The starting design is a nanobody modelled against a BED-type domain-containing protein from Acanthoscelides obtectus. All structures and outcomes here are computed, so experiments might show different effects on binding.

Target: MCLLCNKVLGNDAMKPSKLQDHLRRCHPDKTEKDLKYFQTRRHKEMMMLLISYLQTTHFSIQLDESTLPDNAALLLAFVRFIMNQEIYEELLFARTLITDTKGESIFHVLKDYFIQKAIPLSNIISVATDGAPAMVGRYRGFISYLKQNVSGVLAIH

Starting nanobody: QVQLVESGGGLAKPGGSLRLSCVATGTLDRILLMGWYRQAPGKDRELVAEINFFDATAYADSVKGRFTISRDDAKNAVYLQMSDLKSEDTAVYYCNIIVMYRVGGRRRLERYWGQGTRVTVSS

Predicted starting complex, target first:
């Protein structure tokens, strides 16, 4: 429902581009700030649906480790999945790596997030990482720990 | 162009409560993380709590069960509810955010800090 004109909008009309068209047409005096507020609310609903979908389906993840200008390490995780014969990629989480950047620590960060969001680790079918020793090391790499916990997971570099 | 405005620090007695607030303004494409760090005299700055855009949280062990982080997306705000305060919680508390920008199709990550708000816990 559009709170400004009391008009009921359909689900596809709540997409970002459709909401922008409605605001331009029906509420031309609104600023970009007000439009971002409505888009932010819709984005939250999409993110909740994403988590619910990942709880019940299989997906691939991509992990990137980034170094911030102050040398702090940041872990980024993206999910890739197929829905209605289309490929989607979404940022799943970001987490500061405060203990270290070793593979075991990165695995525990992932596991903790999955527990917090009630997403089974077993729903992961493949993982993409860079080739850094922390990710691909045979005995202490992130992929080694993941394979110990997820049978049959595929690793891609 | 990005500013973090912190508020809510001050003096508390042991067992007391304080609520810190931080509002981010400026050019903010996508906020990945919002959080609170603290620095006590003679110690390094340490992470107290952080929250991501899916509301998943991480806490320092020393504050688990006593502090709660939360956020308000519409205001670009992050809050720290501090309860059961102890003298070892005395520190300057800094708001922190990590923002992702897209520049020419490439991702750029930036970290921003507030100026700090002092929390003093004394009997």
């Amino acid at each position: 429902m559009c709170l400004l004109c009391n008009k009921v909008l359909g689900n596809d009309a709540m997409k970002p581009s459709k909401l922008q068209d409605h605001l331009r047409r029906c509420h031309p005096d609104k600023t970009e700030k007000d439009l971002k507020y409505f888009q932010t609310r819709r984005h939250k609903e999409m993110m909740m649906l994403l988590i619910s979908y990942l709880q019940t389906t299989h997906f691939s993840i991509q992990l990137d480790e980034s170094t911030l200008p102050d040398n702090a390490a940041l872990l980024l995780a993206f999910v890739r999945f197929i829905m209605n014969q289309e490929i989607y990629e979404e940022l799943l989480f970001a987490r500061t790596l405060i203990t270290d950047t070793k593979g075991e620590s990165i695995f525990h960060v992932l596991k903790d997030y999955f527990i917090q969001k009630a997403i089974p680790l077993s729903n992961i079918i493949s993982v993409a990482t860079d080739g850094a020793p922390a990710m691909v090391g045979r005995y202490r790499g992130f992929i080694s720990y993941l394979k110990q916990n997820v049978s049959g997971v595929l690793a891609i570099h | 162009q990005v500013q973090l405005v912190e508020s809510g620090g001050g003096l508390a007695k042991p067992g007391g409560s304080l609520r810190l607030s931080c509002v981010a303004t400026g050019t903010l494409d996508r906020i990945l993380l919002m959080g609170w760090y603290r620095q006590a005299p003679g110690k390094d700055r340490e992470l107290v709590a952080e929250i991501n855009f899916f509301d998943a949280t991480a806490y320092a062990d020393s504050v688990k069960g006593r502090f709660t982080i939360s956020r308000d997306d519409a205001k670009n705000a992050v809050y720290l509810q501090m309860s059961d305060l102890k003298s070892e919680d005395t520190a300057v508390y800094y708001c922190n955010i990590i923002v992702m920008y897209r520049v020419g199709g490439r991702r750029r990550l930036e970290r921003y800090w507030g100026q700090g708000t002092r929390v003093t816990v004394s009997s």

Numbering runs sequentially along each chain, without an antibody scheme. The nanobody's CDR1 rests on the target strand bearing L91, A94 and R95. In CDR2, E50 pairs with target R95 and hydrogen bonds to T96, F53 and F54 lie against target M47 and L92, and D55 pairs with target K44. CDR3 reaches target L68, D70, L74 and F78. Each variant is made from, and compared with, the best design so far, called the incumbent.

## Variant 1: R111Y

R111Y greatly reduces predicted binding. The CDR3 arginine forms a salt bridge with target D70, whereas tyrosine lies against target L68 and P69. Binder T57 also loses its backbone hydrogen bond to target Q116. The new ring contacts apparently cannot replace the charge pair.

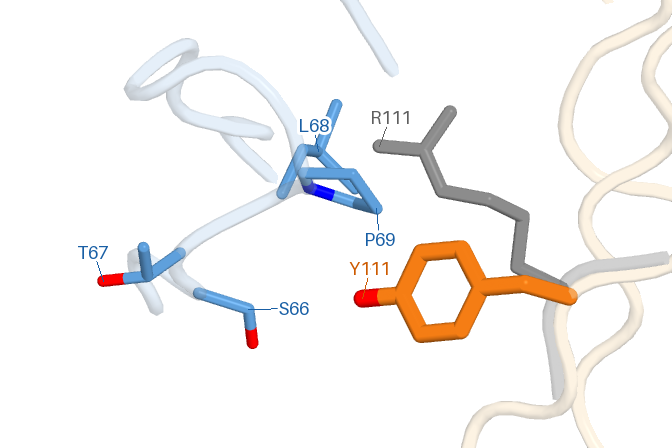
R111Y near target L68 and P69, with the old binder overlaid on the new pose (old side chain gray, new orange, target residues blue). Here and below, any dashes link polar atoms that lie close in one sampled model; only those that persist from model to model count as bonds in the text.

## Variant 2: L32N + L33I + A56T

L32N + L33I + A56T scores far below the incumbent. Originally, both CDR1 leucines touch target A94, L33 also meets R95, and A56 in CDR2 rests on target Y113. The variant has no reliable placement, and the loss cannot be assigned to any one edit.

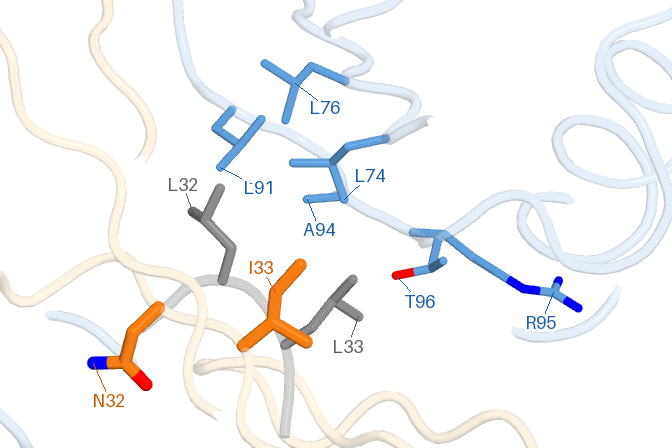
L32N and L33I near target L91, A94 and R95.

## Variant 3: A56K

A56K is predicted to be severely damaging. The alanine's methyl group sits against target Y113, but with lysine the binding mode becomes uncertain. A long cationic chain may lack room here, or be repelled by nearby target K117.

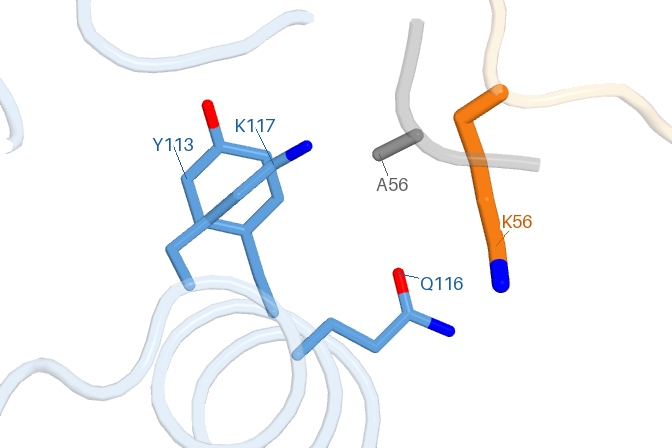
A56K beside target Y113, Q116 and K117.

## Variant 4: L33N

L33N makes a much poorer predicted binder. Leucine covers target A94 and R95, while the asparagine variant finds no dependable pose. An amide is probably costly to bury where a hydrocarbon side chain meets the strand.

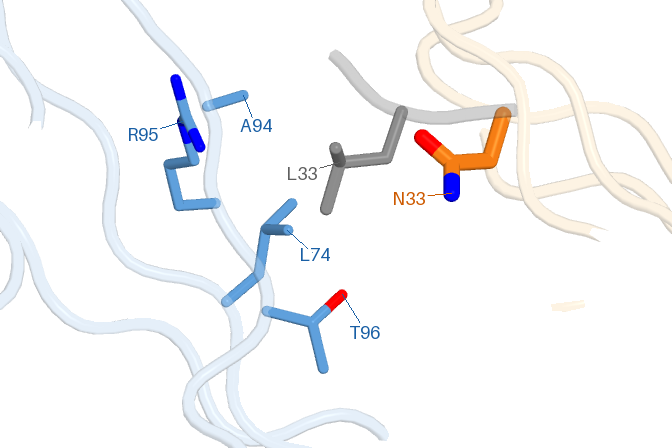
L33N near target A94, R95 and T96.

## Variant 5: R107V

With R107V, predicted binding is reduced. The long CDR3 arginine lies against target F78, but valine makes no lasting contact with the target. Binder R30 also leaves target L91. Losing the contact with the aromatic ring plausibly contributes.

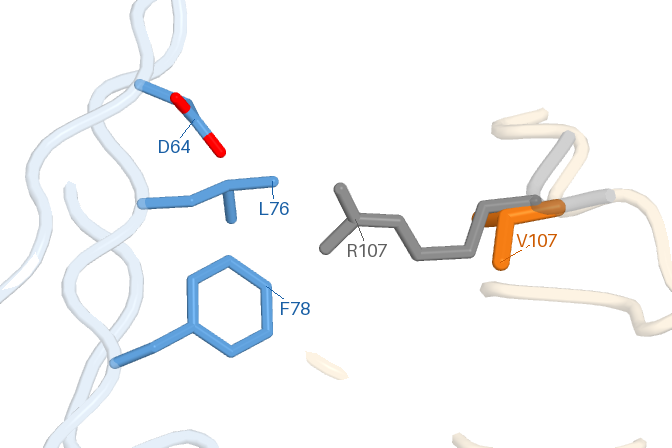
R107V near target D64, L76 and F78.

## Variant 6: D29N + L32F + E50V

D29N + L32F + E50V scores far below the incumbent, and its placement is unresolved. Binder D29 has no persistent target contact to lose, but L32 touches target A94, and E50 bonds to target R95 and T96. Valine cannot make those polar bonds and phenylalanine may crowd the strand, though the effects are not separable.

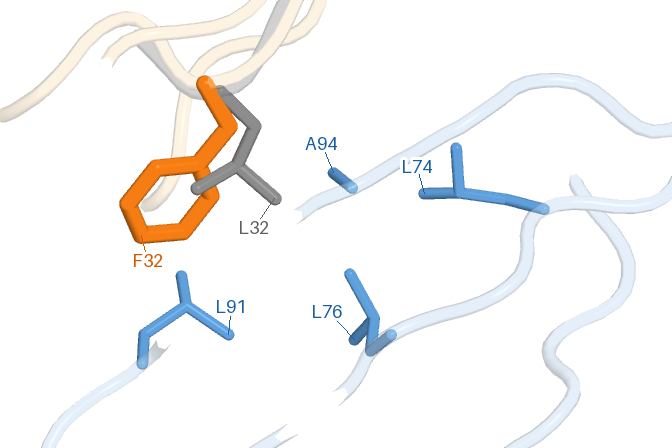
L32F near target L76, L91 and A94, with the variant overlaid on the earlier pose.

## Variant 7: F54M

F54M improves predicted binding. The CDR2 phenylalanine touches target M47, I51, L92 and Y113. Methionine settles against target M47 and M48, and the backbone hydrogen bond to target K117 survives. A flexible chain may fit beside this helix more easily than a rigid ring. F54M is carried forward in the new incumbent.

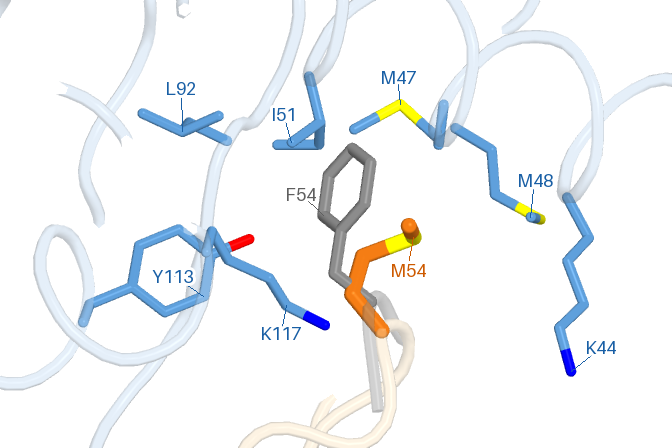
F54M among target M47, M48, I51, Y113 and K117.

## Variant 8: L33Q

L33Q sharply reduces predicted binding. Leucine's contacts with target A94 and R95 give way to an uncertain pose, as with asparagine. Since the longer amide also fares badly, polarity seems a likelier cause than reach.

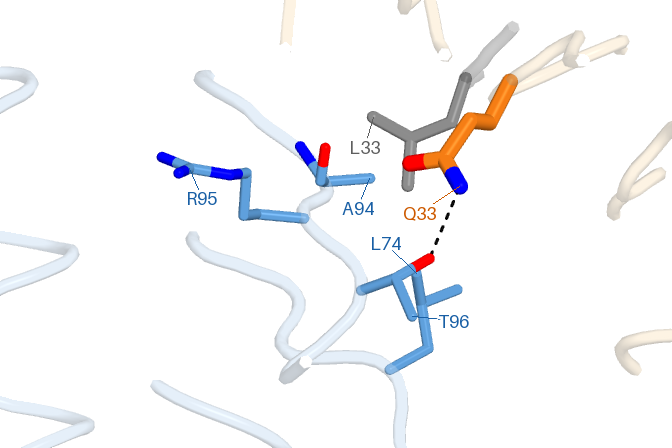
L33Q near target A94, R95 and T96.

## Variant 9: R30P + L32A + R107P

R30P + L32A + R107P is a poorer predicted binder, and its pose shifts. P30 touches target H43 but lacks the hydrogen bond that R30 makes to it in the incumbent. A32 leaves target A94 and only grazes L91. P107 still meets target F78, without arginine's salt bridge to target D64. Any of these losses could contribute.

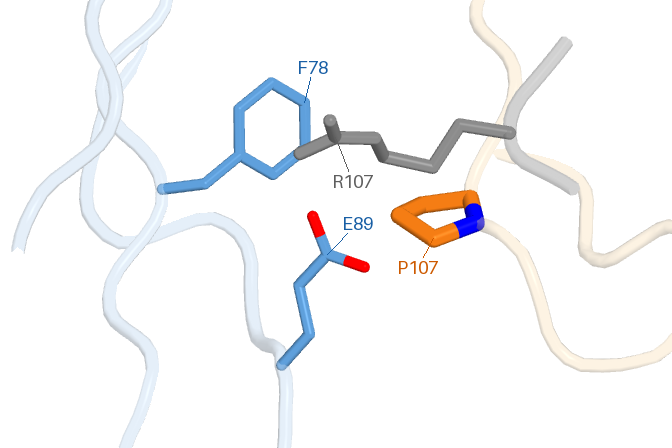
R107P near target F78 and E89, with the old binder overlaid on the new pose.

## Variant 10: E50R

E50R is predicted to be highly damaging. Glutamate pairs with target R95 and hydrogen bonds to T96, including its backbone. Arginine instead reaches target L68 and D70 in a shifted pose, with binder L32 and L33 pulled off target A94. Despite a new salt bridge to D70, the charge reversal appears to remove an anchor that aligns the nanobody on the strand.

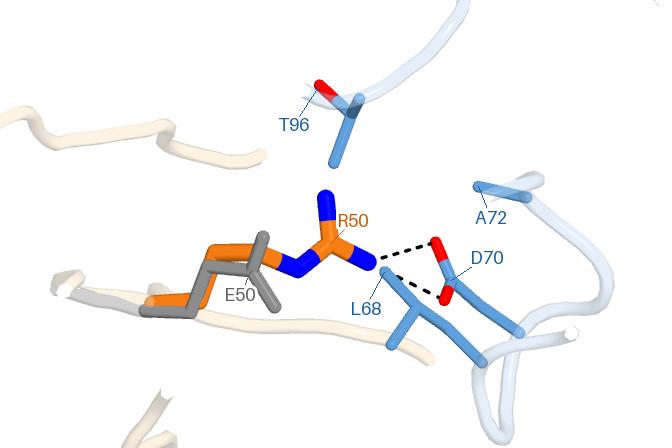
E50R near target L68, D70 and T96, with the old binder overlaid on the new pose.

## Variant 11: L109F

L109F scores above the incumbent. The CDR3 leucine touches target L68 and L74, while phenylalanine spans target S66, L74 and L76. The broad ring probably covers this largely nonpolar strand surface better, even though binder R107 loses its salt bridge to target D64. L109F joins F54M in the incumbent.

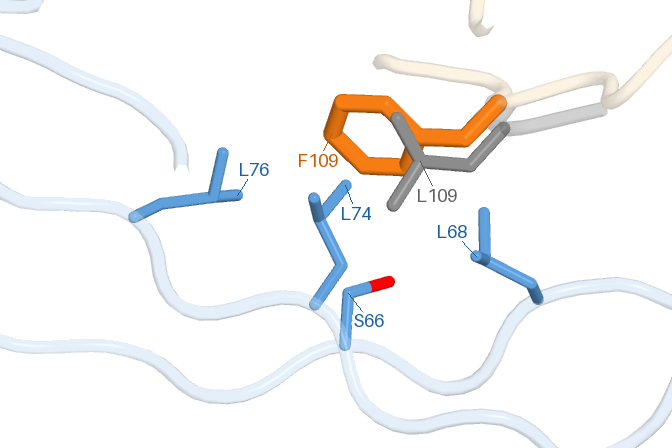
L109F among target S66, L68, L74 and L76.

## Variant 12: R30H

R30H leaves predicted binding essentially unchanged. The CDR1 arginine hydrogen bonds to target H43, which histidine only brushes, and binder F53 loses touch with target L91 and F93. The hydrogen bond seems dispensable. The incumbent keeps R30.

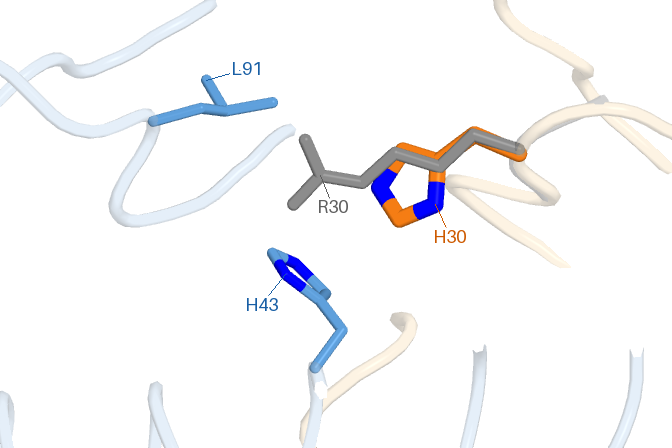
R30H near target H43 and L91.

## Variant 13: I98V

I98V is predicted to be tolerated, with no clear gain. Isoleucine in the binder's CDR3 touches target L68 and L74, and the shorter valine retains only L68. Neighbouring F109 already covers L74, which may explain the indifference. The edit is not kept.

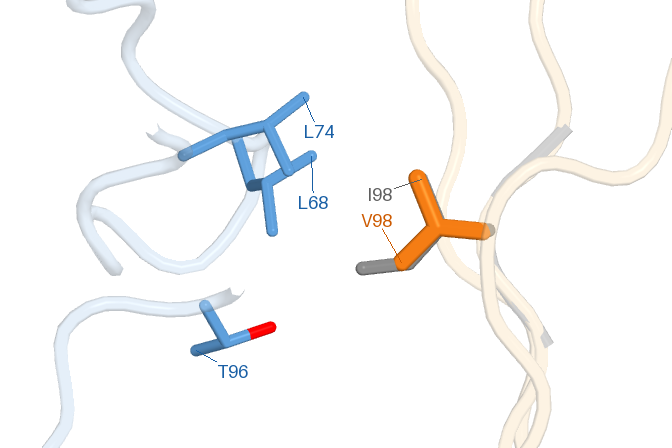
Binder I98V near target L68, L74 and T96.

## Variant 14: N52K

N52K yields a far poorer predicted binder. The CDR2 asparagine only skims target F93, A94 and Y113, yet lysine leaves the complex without a settled arrangement. A lightly touching residue can still occupy a confined space, and lysine's length or positive charge may not suit it.

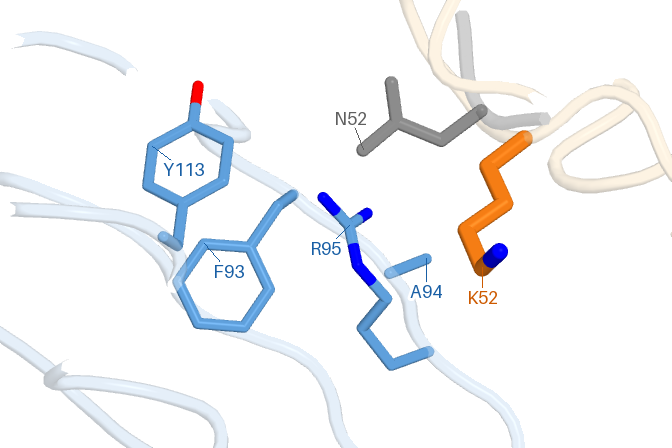
N52K near target F93, A94, R95 and Y113.

## Variant 15: L33I + N52D + M54T

L33I + N52D + M54T improves predicted binding. I33 preserves leucine's contacts with target A94 and R95. D52 turns a glancing contact into a hydrogen bond with the backbone of target A94. T54 gives up methionine's contacts with target K44, M48 and I51, but keeps M47 and the backbone bond to K117, and adds a hydrogen bond to target Y113. The new polar bonds may explain the gain, although no edit is isolated. All three are kept.

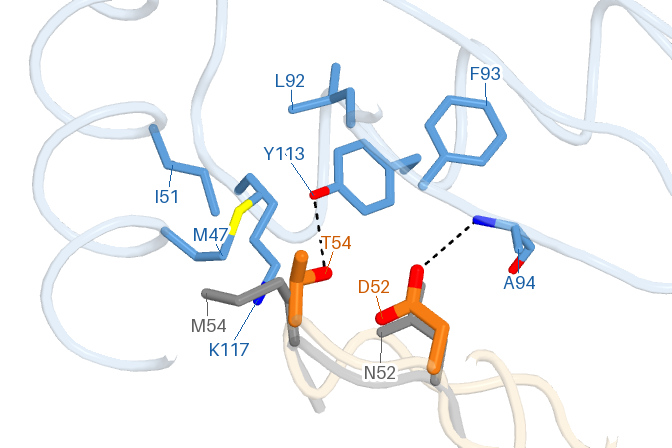
N52D and M54T among target M47, A94, Y113 and K117.

## What the target favors

Variant 15 is the best design overall and a far better predicted binder than the start, with a confidently modelled interface. It carries L33I + N52D + F54T + L109F.

Final nanobody: QVQLVESGGGLAKPGGSLRLSCVATGTLDRILIMGWYRQAPGKDRELVAEIDFTDATAYADSVKGRFTISRDDAKNAVYLQMSDLKSEDTAVYYCNIIVMYRVGGRRRFERYWGQGTRVTVSS

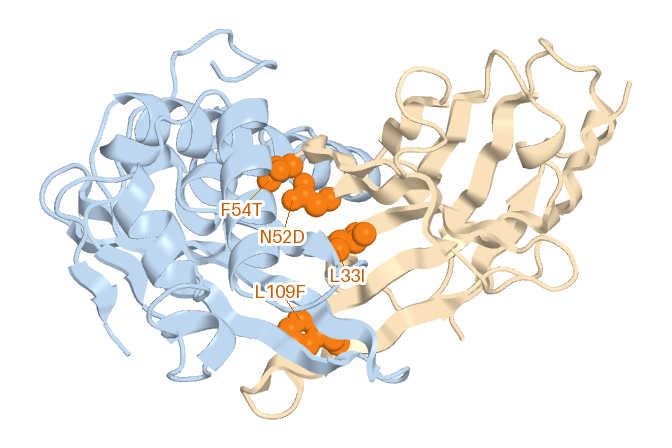
The final complex, with the target pale blue, the binder pale orange and side chains that differ from the start as orange spheres.

Along target A94 to T96, the predictions favor a nonpolar leucine or isoleucine at binder position 33, glutamate at 50 and a short polar residue at 52, with aspartate in the best design. By the target's helices, they prefer methionine to phenylalanine at binder position 54, and threonine serves well alongside I33 and D52. Small A56 remains against target Y113, while binder F53 covers target M47 and L91 to F93.

In CDR3, the predictions favor an aromatic ring at 109 over target L74 and L76, and arginines at 107 and 111, facing target F78 and D70 respectively. Binder positions 30 and 98 accept conservative edits. The models argue against amides at binder position 33, positive charge at 50, lysine at 52 or 56, and giving up the salt bridge to target D70.